The target is a DUF4873 domain-containing protein from an Acidimicrobiia bacterium.

Target sequence: MSYQGYVRVIGEGGNILDVVEASLGAIDHPGHRWGGTMIVWSGGALDGKTMMVDLEVPGSFRAPALILPGPVSGKQRQVSVLGSGDSPFGS

Starting binder: MSEKFAKAFIEFLKDEEKKSENGEAYAALREYLEEGHSLEEAKKNIPGLYEFAKKALKEFEKKLAKQ

Predicted starting complex, target first:
Amino acid sequence: MSYQGYVRVIGEGGNILDVVEASLGAIDHPGHRWGGTMIVWSGGALDGKTMMVDLEVPGSFRAPALILPGPVSGKQRQVSVLGSGDSPFGS
Amino acid sequence: MSEKFAKAFIEFLKDEEKKSENGEAYAALREYLEEGHSLEEAKKNIPGLYEFAKKALKEFEKKLAKQ
Repeated sequence: MSYQGYVRVIGEGGNILDVVEASLGAIDHPGHRWGGTMIVWSGGALDGKTMMVDLEVPGSFRAPALILPGPVSGKQRQVSVLGSGDSPFGS
Repeated sequence: MSEKFAKAFIEFLKDEEKKSENGEAYAALREYLEEGHSLEEAKKNIPGLYEFAKKALKEFEKKLAKQ
């Protein structure tokens, strides 16, 4: 199962760090069952940082994920998502 | 942005969050504005939401033009 759409990225303390488009699905990575990419705009809290966040997918629970900065394209950066635990976008 | 325009925009966001597959982004934008934050704050602090807001404003203005 996969999810393509907007997510809220939630920081420490429960505050919204950003709202971004994401492409998420099952992945083949040690220790992570789901993940994918987000597209972030430059200058925000997510730009260029490796950090733990919670992702809020519509109609589901907030799921922990590690995000890692990827390639820049124009005013945007691709950000990798390595989810923790169960996938928040279907079963 | 006038008070009347801002209130009408918030009502538009409420309608869109119920019917759009981008409902999470519409809800986040509505909540942000209802909490008293401005789009200038969003541009500075949460740029993904700001970019979404620009698209939402365009869509809203198109609907106003058809009334």

Every structure and every effect on binding here is computed, not measured.

Should the binder mutation Ala28Glu be avoided? Not necessarily; it is predicted to be about neutral. Ala28, in the binder's second helix, rests against target Arg8. Glutamate might have paired with that arginine, but the binder docks differently, with Glu28 hydrogen-bonding to target His32 and touching Leu66 and Leu82. The tie therefore says little about the original site, and the starting design remains the running best.

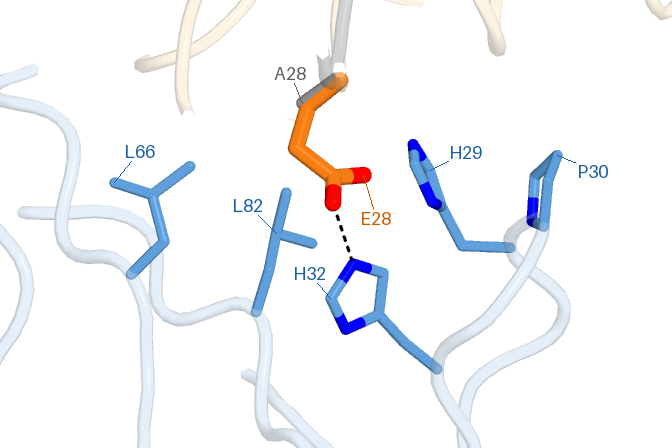
Ala28Glu near target His32, Leu66 and Leu82, with the old binder laid onto the new pose, the old side chain gray, the new one orange and target residues blue. Each close-up shows one of several predicted models, with close polar atoms joined by dashes; some don't hold up in repeat predictions, and the text doesn't count them.

Should I prioritize Glu31Pro with Gly48Asn when choosing which binders to make? No; predicted binding falls. Originally, Glu31 in the second helix forms a salt bridge with target Arg8, and the backbone of Gly48 in the fourth helix hydrogen-bonds to target Asp18. The mutant binds elsewhere, with Asn48 hydrogen-bonding to target Leu68, Gln78 and Ser80 while Pro31 only grazes target Pro30. Either mutation could have unsettled the original fit.

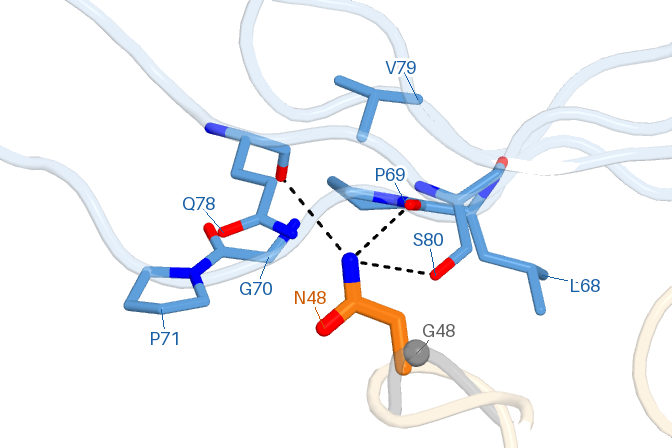
Gly48Asn near target Leu68, Gln78 and Ser80, with the old binder laid onto the new pose.

Does Glu24Gln with Ala28Phe compromise binding relative to the running best? Yes, severely, by prediction. Glu24, also in the second helix, lies against target Arg8 and Pro58 and forms a salt bridge with the arginine. Glutamine gives up that charge, while phenylalanine adds a large ring where Ala28 met Arg8. Crowding is plausible, but the mutant cannot be placed reliably, so the cause stays uncertain.

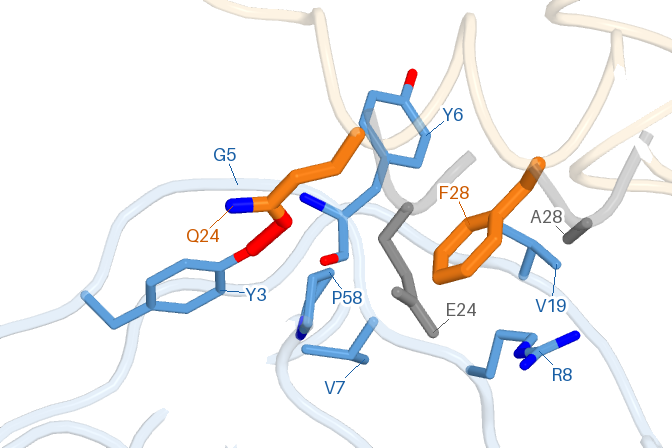
Glu24Gln and Ala28Phe, with target Tyr6, Arg8, Val19 and Pro58.

Is Ile46Leu with Glu51Gln a gain, a loss or neutral for binding? A predicted gain. In the loop before the binder's fourth helix, Ile46 touched only target Asp18, whereas Leu46 also reaches Ile16 and Leu17. Within that helix, Gln51 lies against target Trp41 as Glu51 did, but without the charge. Broader nonpolar contact and a neutral neighbor for the tryptophan could each help. Both mutations enter the running best.

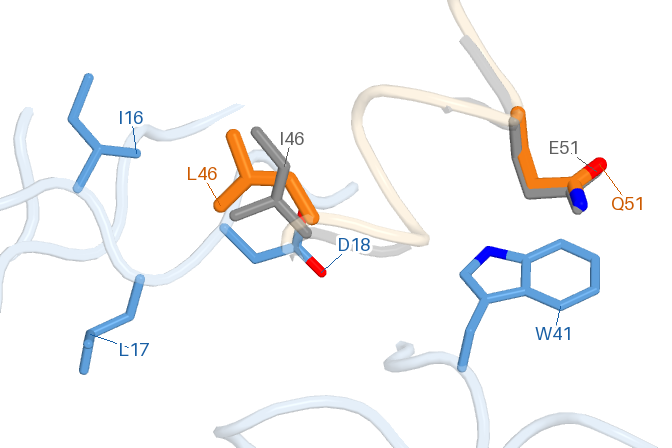
Ile46Leu and Glu51Gln, with target Ile16, Leu17, Asp18 and Trp41.

What does Glu24Ile do to the binder's affinity for the target? It raises the predicted affinity. Glu24 paired with target Arg8, but it also sat close to the like charge of target Glu56. Ile24 keeps contact with Arg8 and Pro58 and extends it to Tyr6, Glu56 and Val57. Better packing and relief from repulsion apparently outweigh the lost salt bridge. Ile24 is carried forward.

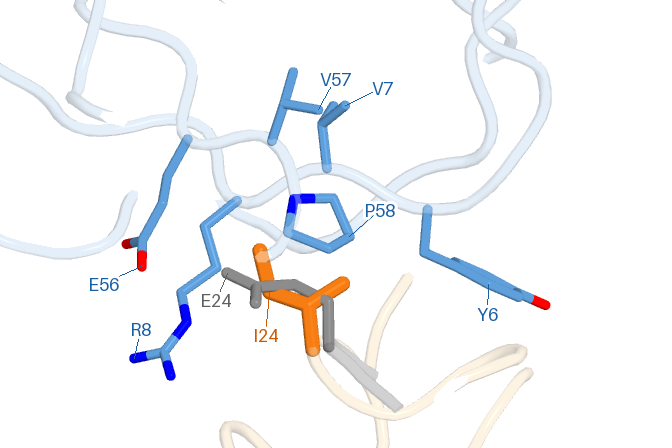
Glu24Ile among target Tyr6, Arg8, Glu56, Val57 and Pro58.

Should Glu31Tyr be avoided? Yes; predicted binding drops. Glu31 supplies the binder's remaining salt bridge to target Arg8, and Tyr31 finds no lasting contact with the target. An aromatic ring can stack against arginine, but this one does not, so the charge pair seems to be lost with nothing in return.

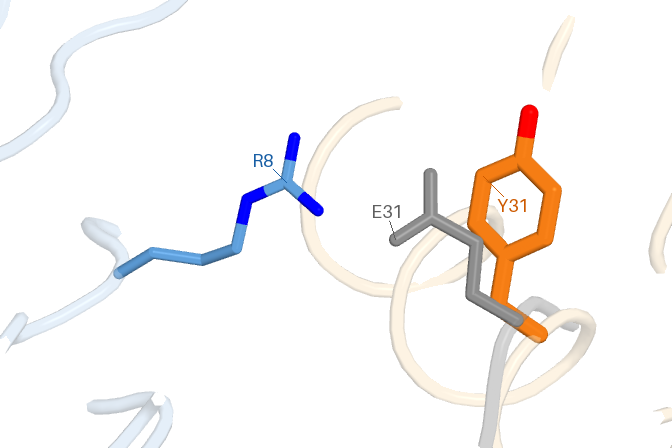
Glu31Tyr beside target Arg8.

Should I put Leu49Gln high on the list of binders to make? No; modelled binding falls steeply. Leu49, in the fourth helix, packs against target Val19 and hydrogen-bonds through its backbone to Asp18. Gln49 keeps the bond but loses the packing, and binder Ile24 and Ala28 also lose touch with target Arg8. The leucine probably serves as a hydrophobic anchor that helps seat both helices.

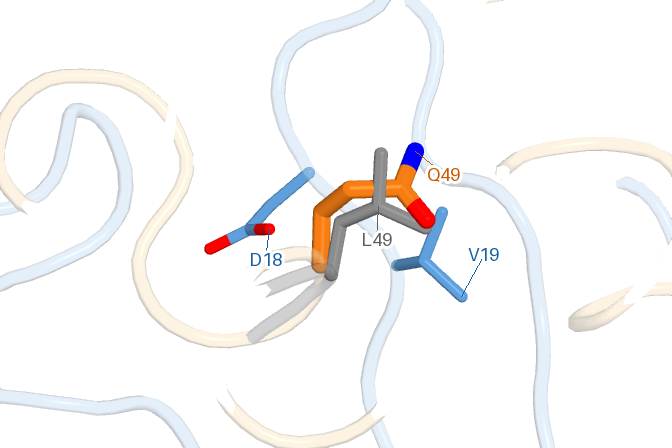
Leu49Gln with target Asp18 and Val19.

Does Asn22Trp with Leu46Tyr weaken binding compared with the running best? Yes, it is predicted to. Trp22, in a binder loop, touches target Tyr6 just as Asn22 did. Leu46 in the running best now rests mainly on target Asp18; Tyr46 keeps that contact and adds Leu17. Binder Lys55 even gains a hydrogen bond to Tyr6, so the contacts do not explain the decline.

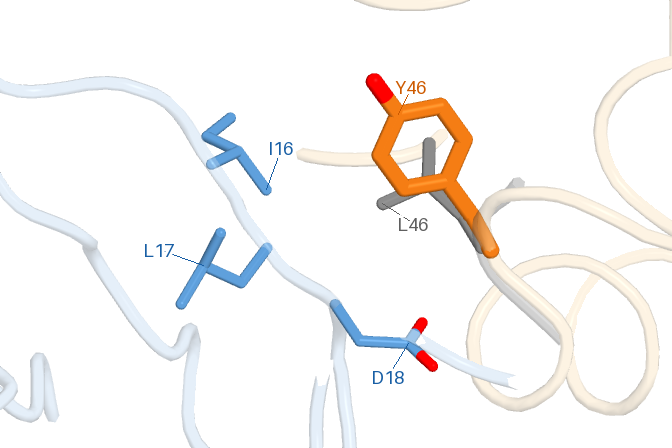
Leu46Tyr with target Ile16, Leu17 and Asp18.

Does Leu46Tyr with Pro47Ser count as a gain, a loss or neutral? A large predicted loss. Tyr46 again meets target Leu17 and Asp18. Pro47, at the start of the fourth helix, lay against target Trp41 and Gly44; Ser47 keeps Trp41 and adds a backbone hydrogen bond to Asp18, but loses Gly44. Binder Ile24 also slips off target Val57, and Ala28 off Arg8. Proline's rigid ring may help position the helix, though serine is never tested alone.

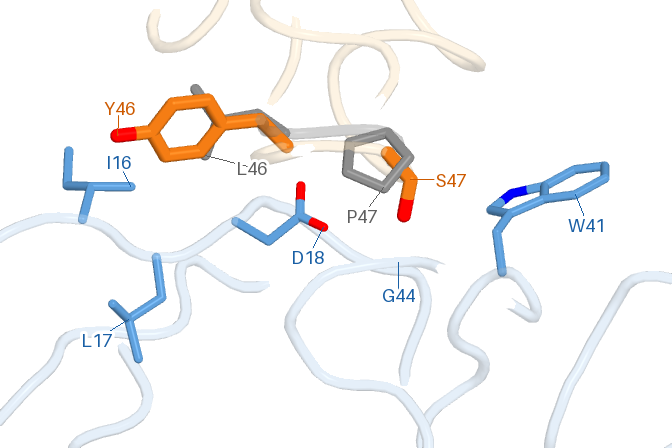
Pro47Ser and Leu46Tyr, with target Leu17, Asp18, Trp41 and Gly44.

What does Ile24Leu with Leu49His do to affinity? It lowers the predicted affinity sharply. No dependable pose emerges, so the new contacts are unknown. Leucine reshapes the side chain that fitted between target Tyr6, Arg8 and Pro58, and histidine brings a polar ring to the position that covered target Val19. Given the result with Gln49, histidine is the likelier cause, but leucine may contribute.

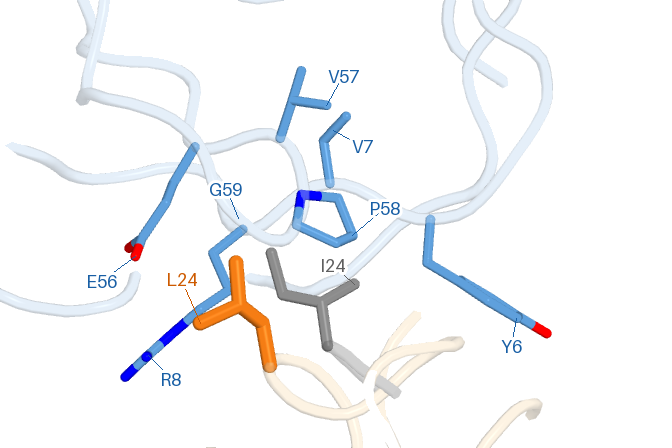
Ile24Leu with target Tyr6, Arg8, Glu56, Val57 and Pro58.

Is Leu46Asn with Gln51Leu a pair to avoid? Yes; computed binding drops a long way. Asn46 trades leucine's packing on target Asp18 for a hydrogen bond to the backbone of target Leu17, while Leu51 stays against target Trp41. Binder Asn45 also gains a backbone hydrogen bond with target Ala45. The new bonds may be poor compensation for lost packing, since polar groups must shed water to form them.

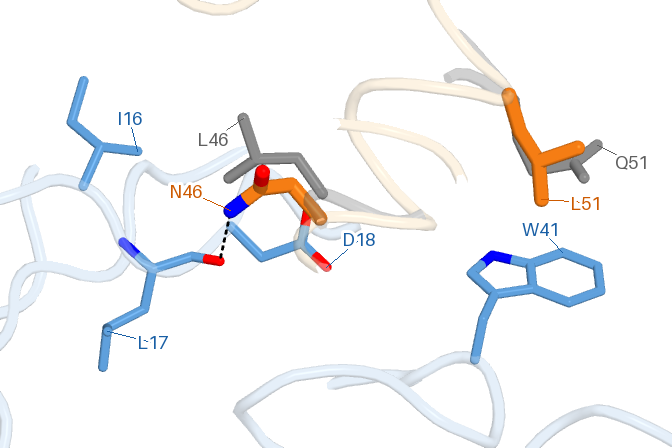
Leu46Asn and Gln51Leu, with target Ile16, Leu17, Asp18 and Trp41.

Should I prioritize Ile24Glu with Ala28Asp? No; binding is predicted to fall markedly. Glu24 keeps only target Pro58 from isoleucine's broad patch and again sits near the negative charge of target Glu56. Asp28 touches target Val19 and forms a salt bridge with Arg8, but binder Glu31 loses its own, so the pairing merely changes hands. Binder Leu49 gains a backbone hydrogen bond with Val19. Reversing the helpful Glu24Ile mutation probably explains part of the loss.

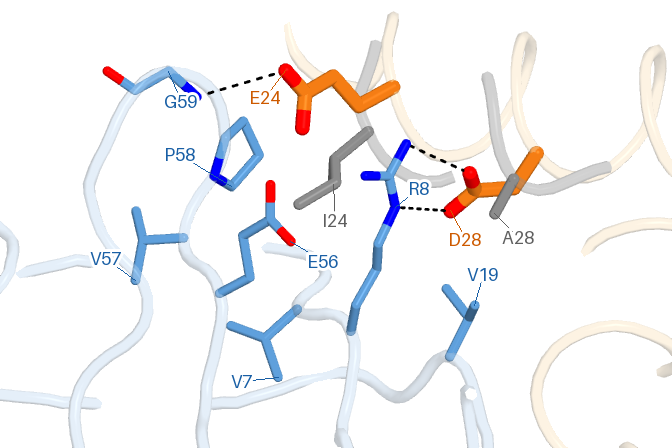
Ile24Glu and Ala28Asp, with target Arg8, Val19, Glu56 and Pro58.

Does Leu46Pro with Gly48Ile compromise binding relative to the running best? Yes, the predicted cost is heavy. Both original residues meet target Asp18, Leu46 by packing and Gly48 through its backbone. Proline restricts the loop, and isoleucine adds bulk where the backbone approaches the target closely. Either could spoil the fit, but the mutant's placement is too uncertain to tell.

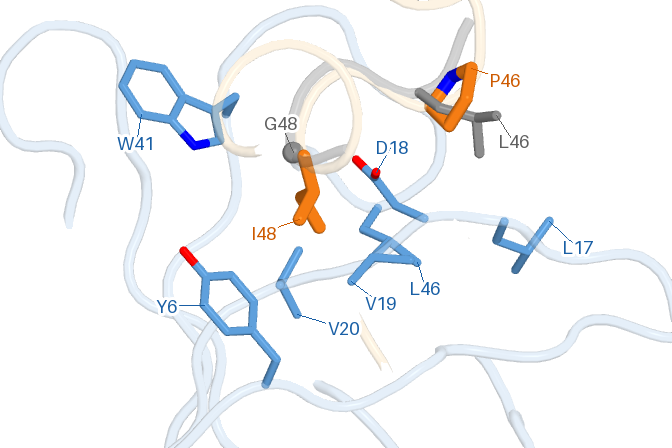
Gly48Ile and Leu46Pro near target Leu17, Asp18, Val19 and Trp41, with the mutant laid onto the earlier design's pose.

How should Leu46Val with Gln51Leu be labelled: gain, loss or neutral? As a predicted loss. Val46 still touches target Asp18 and Leu51 still touches target Trp41, so the contacts offer no clear reason. The drop is smaller than with Asn46 and the same Leu51, suggesting that position 46 takes a small nonpolar side chain better than a small polar one.

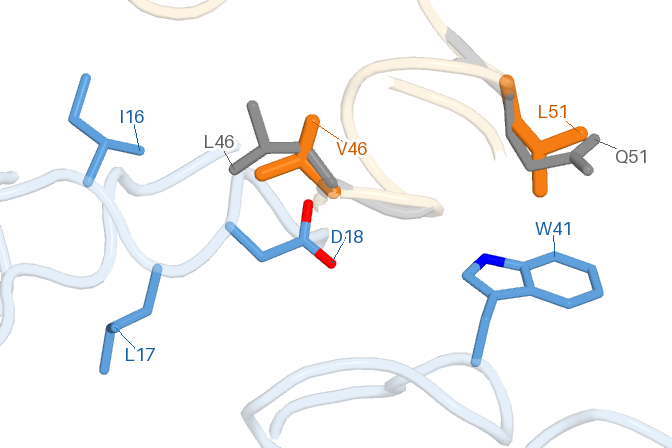
Leu46Val and Gln51Leu, with target Ile16, Leu17, Asp18 and Trp41.

What does Ala28Ser with Lys66Asn do to affinity? Predicted affinity rises. Where alanine only touched target Arg8, serine's small hydroxyl hydrogen-bonds to it, without displacing binder Glu31. Binder Leu49 gains a backbone hydrogen bond with target Val19, although Ile24 loses target Val57. Position 66, at the far end of the fourth helix, makes no lasting target contact with either residue. Serine is thus the likelier contributor, though it is not tested separately. Both mutations join the running best.

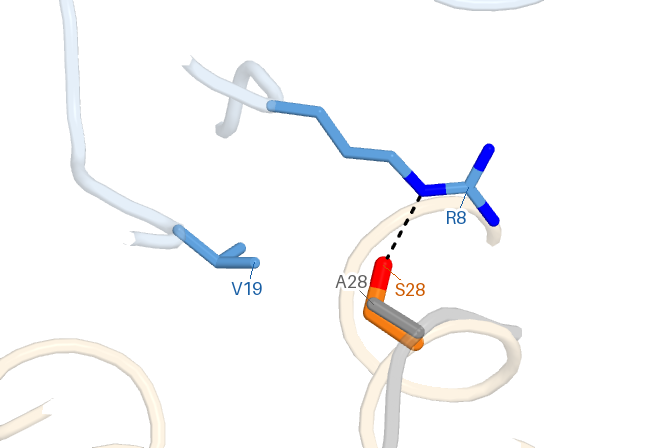
Ala28Ser with target Arg8 and Val19.

Should Ser28Trp with Gly48Trp be avoided? Yes; modelled binding drops drastically. The largest side chain replaces both the serine bonded to target Arg8 and the glycine whose backbone meets target Asp18. The mutant has no convincing pose. Lack of room is a reasonable guess at either position.

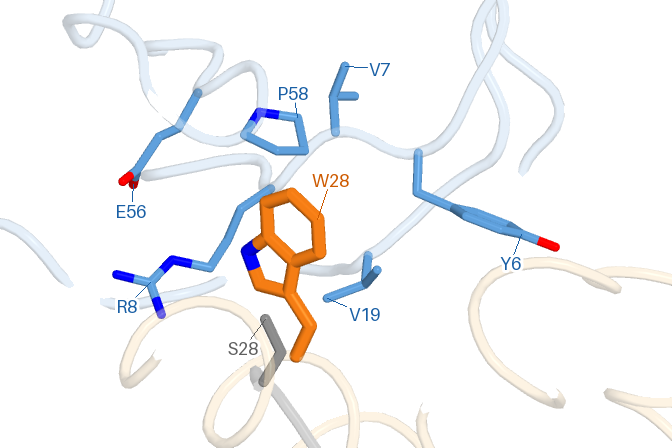
Ser28Trp with target Tyr6, Arg8, Val19 and Glu56.

Should I give Glu31Lys with Phe52His priority? No; expected binding falls. Lys31 carries the same charge as target Arg8, and Glu31's salt bridge disappears with no steady contact replacing it. His52, in the fourth helix, still lies against target Tyr6, though it is smaller and more polar than phenylalanine. The lost bridge fits the result with Tyr31, but histidine may share the cost.

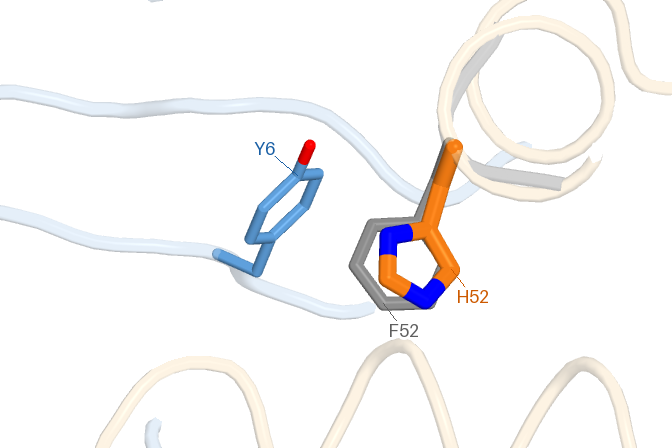
Phe52His beside target Tyr6.

Which design is best overall? The one carrying Glu24Ile, Ala28Ser, Ile46Leu, Glu51Gln and Lys66Asn. It is predicted to bind far better than the starting design, with a confidently modelled interface.

Final binder: MSEKFAKAFIEFLKDEEKKSENGIAYASLREYLEEGHSLEEAKKNLPGLYQFAKKALKEFEKKLANQ

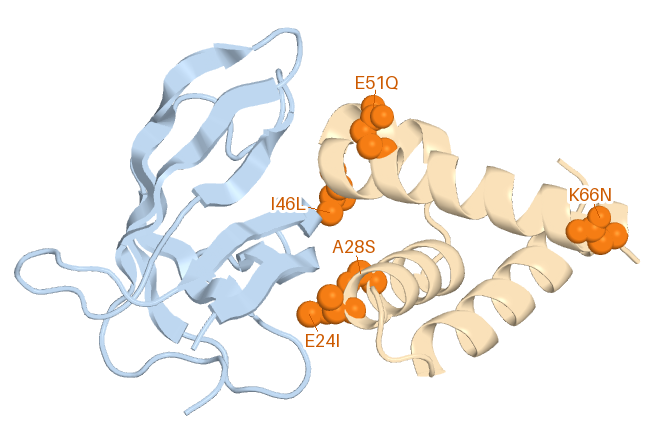
The whole final complex, with the target pale blue, the binder pale orange and the side chains that differ from the start as orange spheres.

What does this target want from a binder? Around target Arg8, the predictions favor a nonpolar isoleucine at binder position 24, which also covers target Tyr6 and Pro58 without repelling Glu56. They favor a small residue at 28, with serine offering a hydrogen bond, and glutamate at 31 for the salt bridge.

Along target Leu17, Asp18 and Val19, they favor leucine at binder position 46, glycine at 48 and a hydrophobic leucine at 49, with the backbone of the last two supplying hydrogen bonds. The best design also sets Pro47 and Gln51 against target Trp41, and Asn22, Ala25 and Phe52 against target Tyr6, although none of these is tested alone.

The predictions most directly disfavor glutamate at 24, glutamine at 49 and losing the acid at 31. Large rings at 28, any replacement for Gly48 and further changes to Leu46 also fare poorly, but only ever appear alongside another mutation. An added hydrogen bond or salt bridge is no assurance of better predicted binding when existing packing is given up to make it.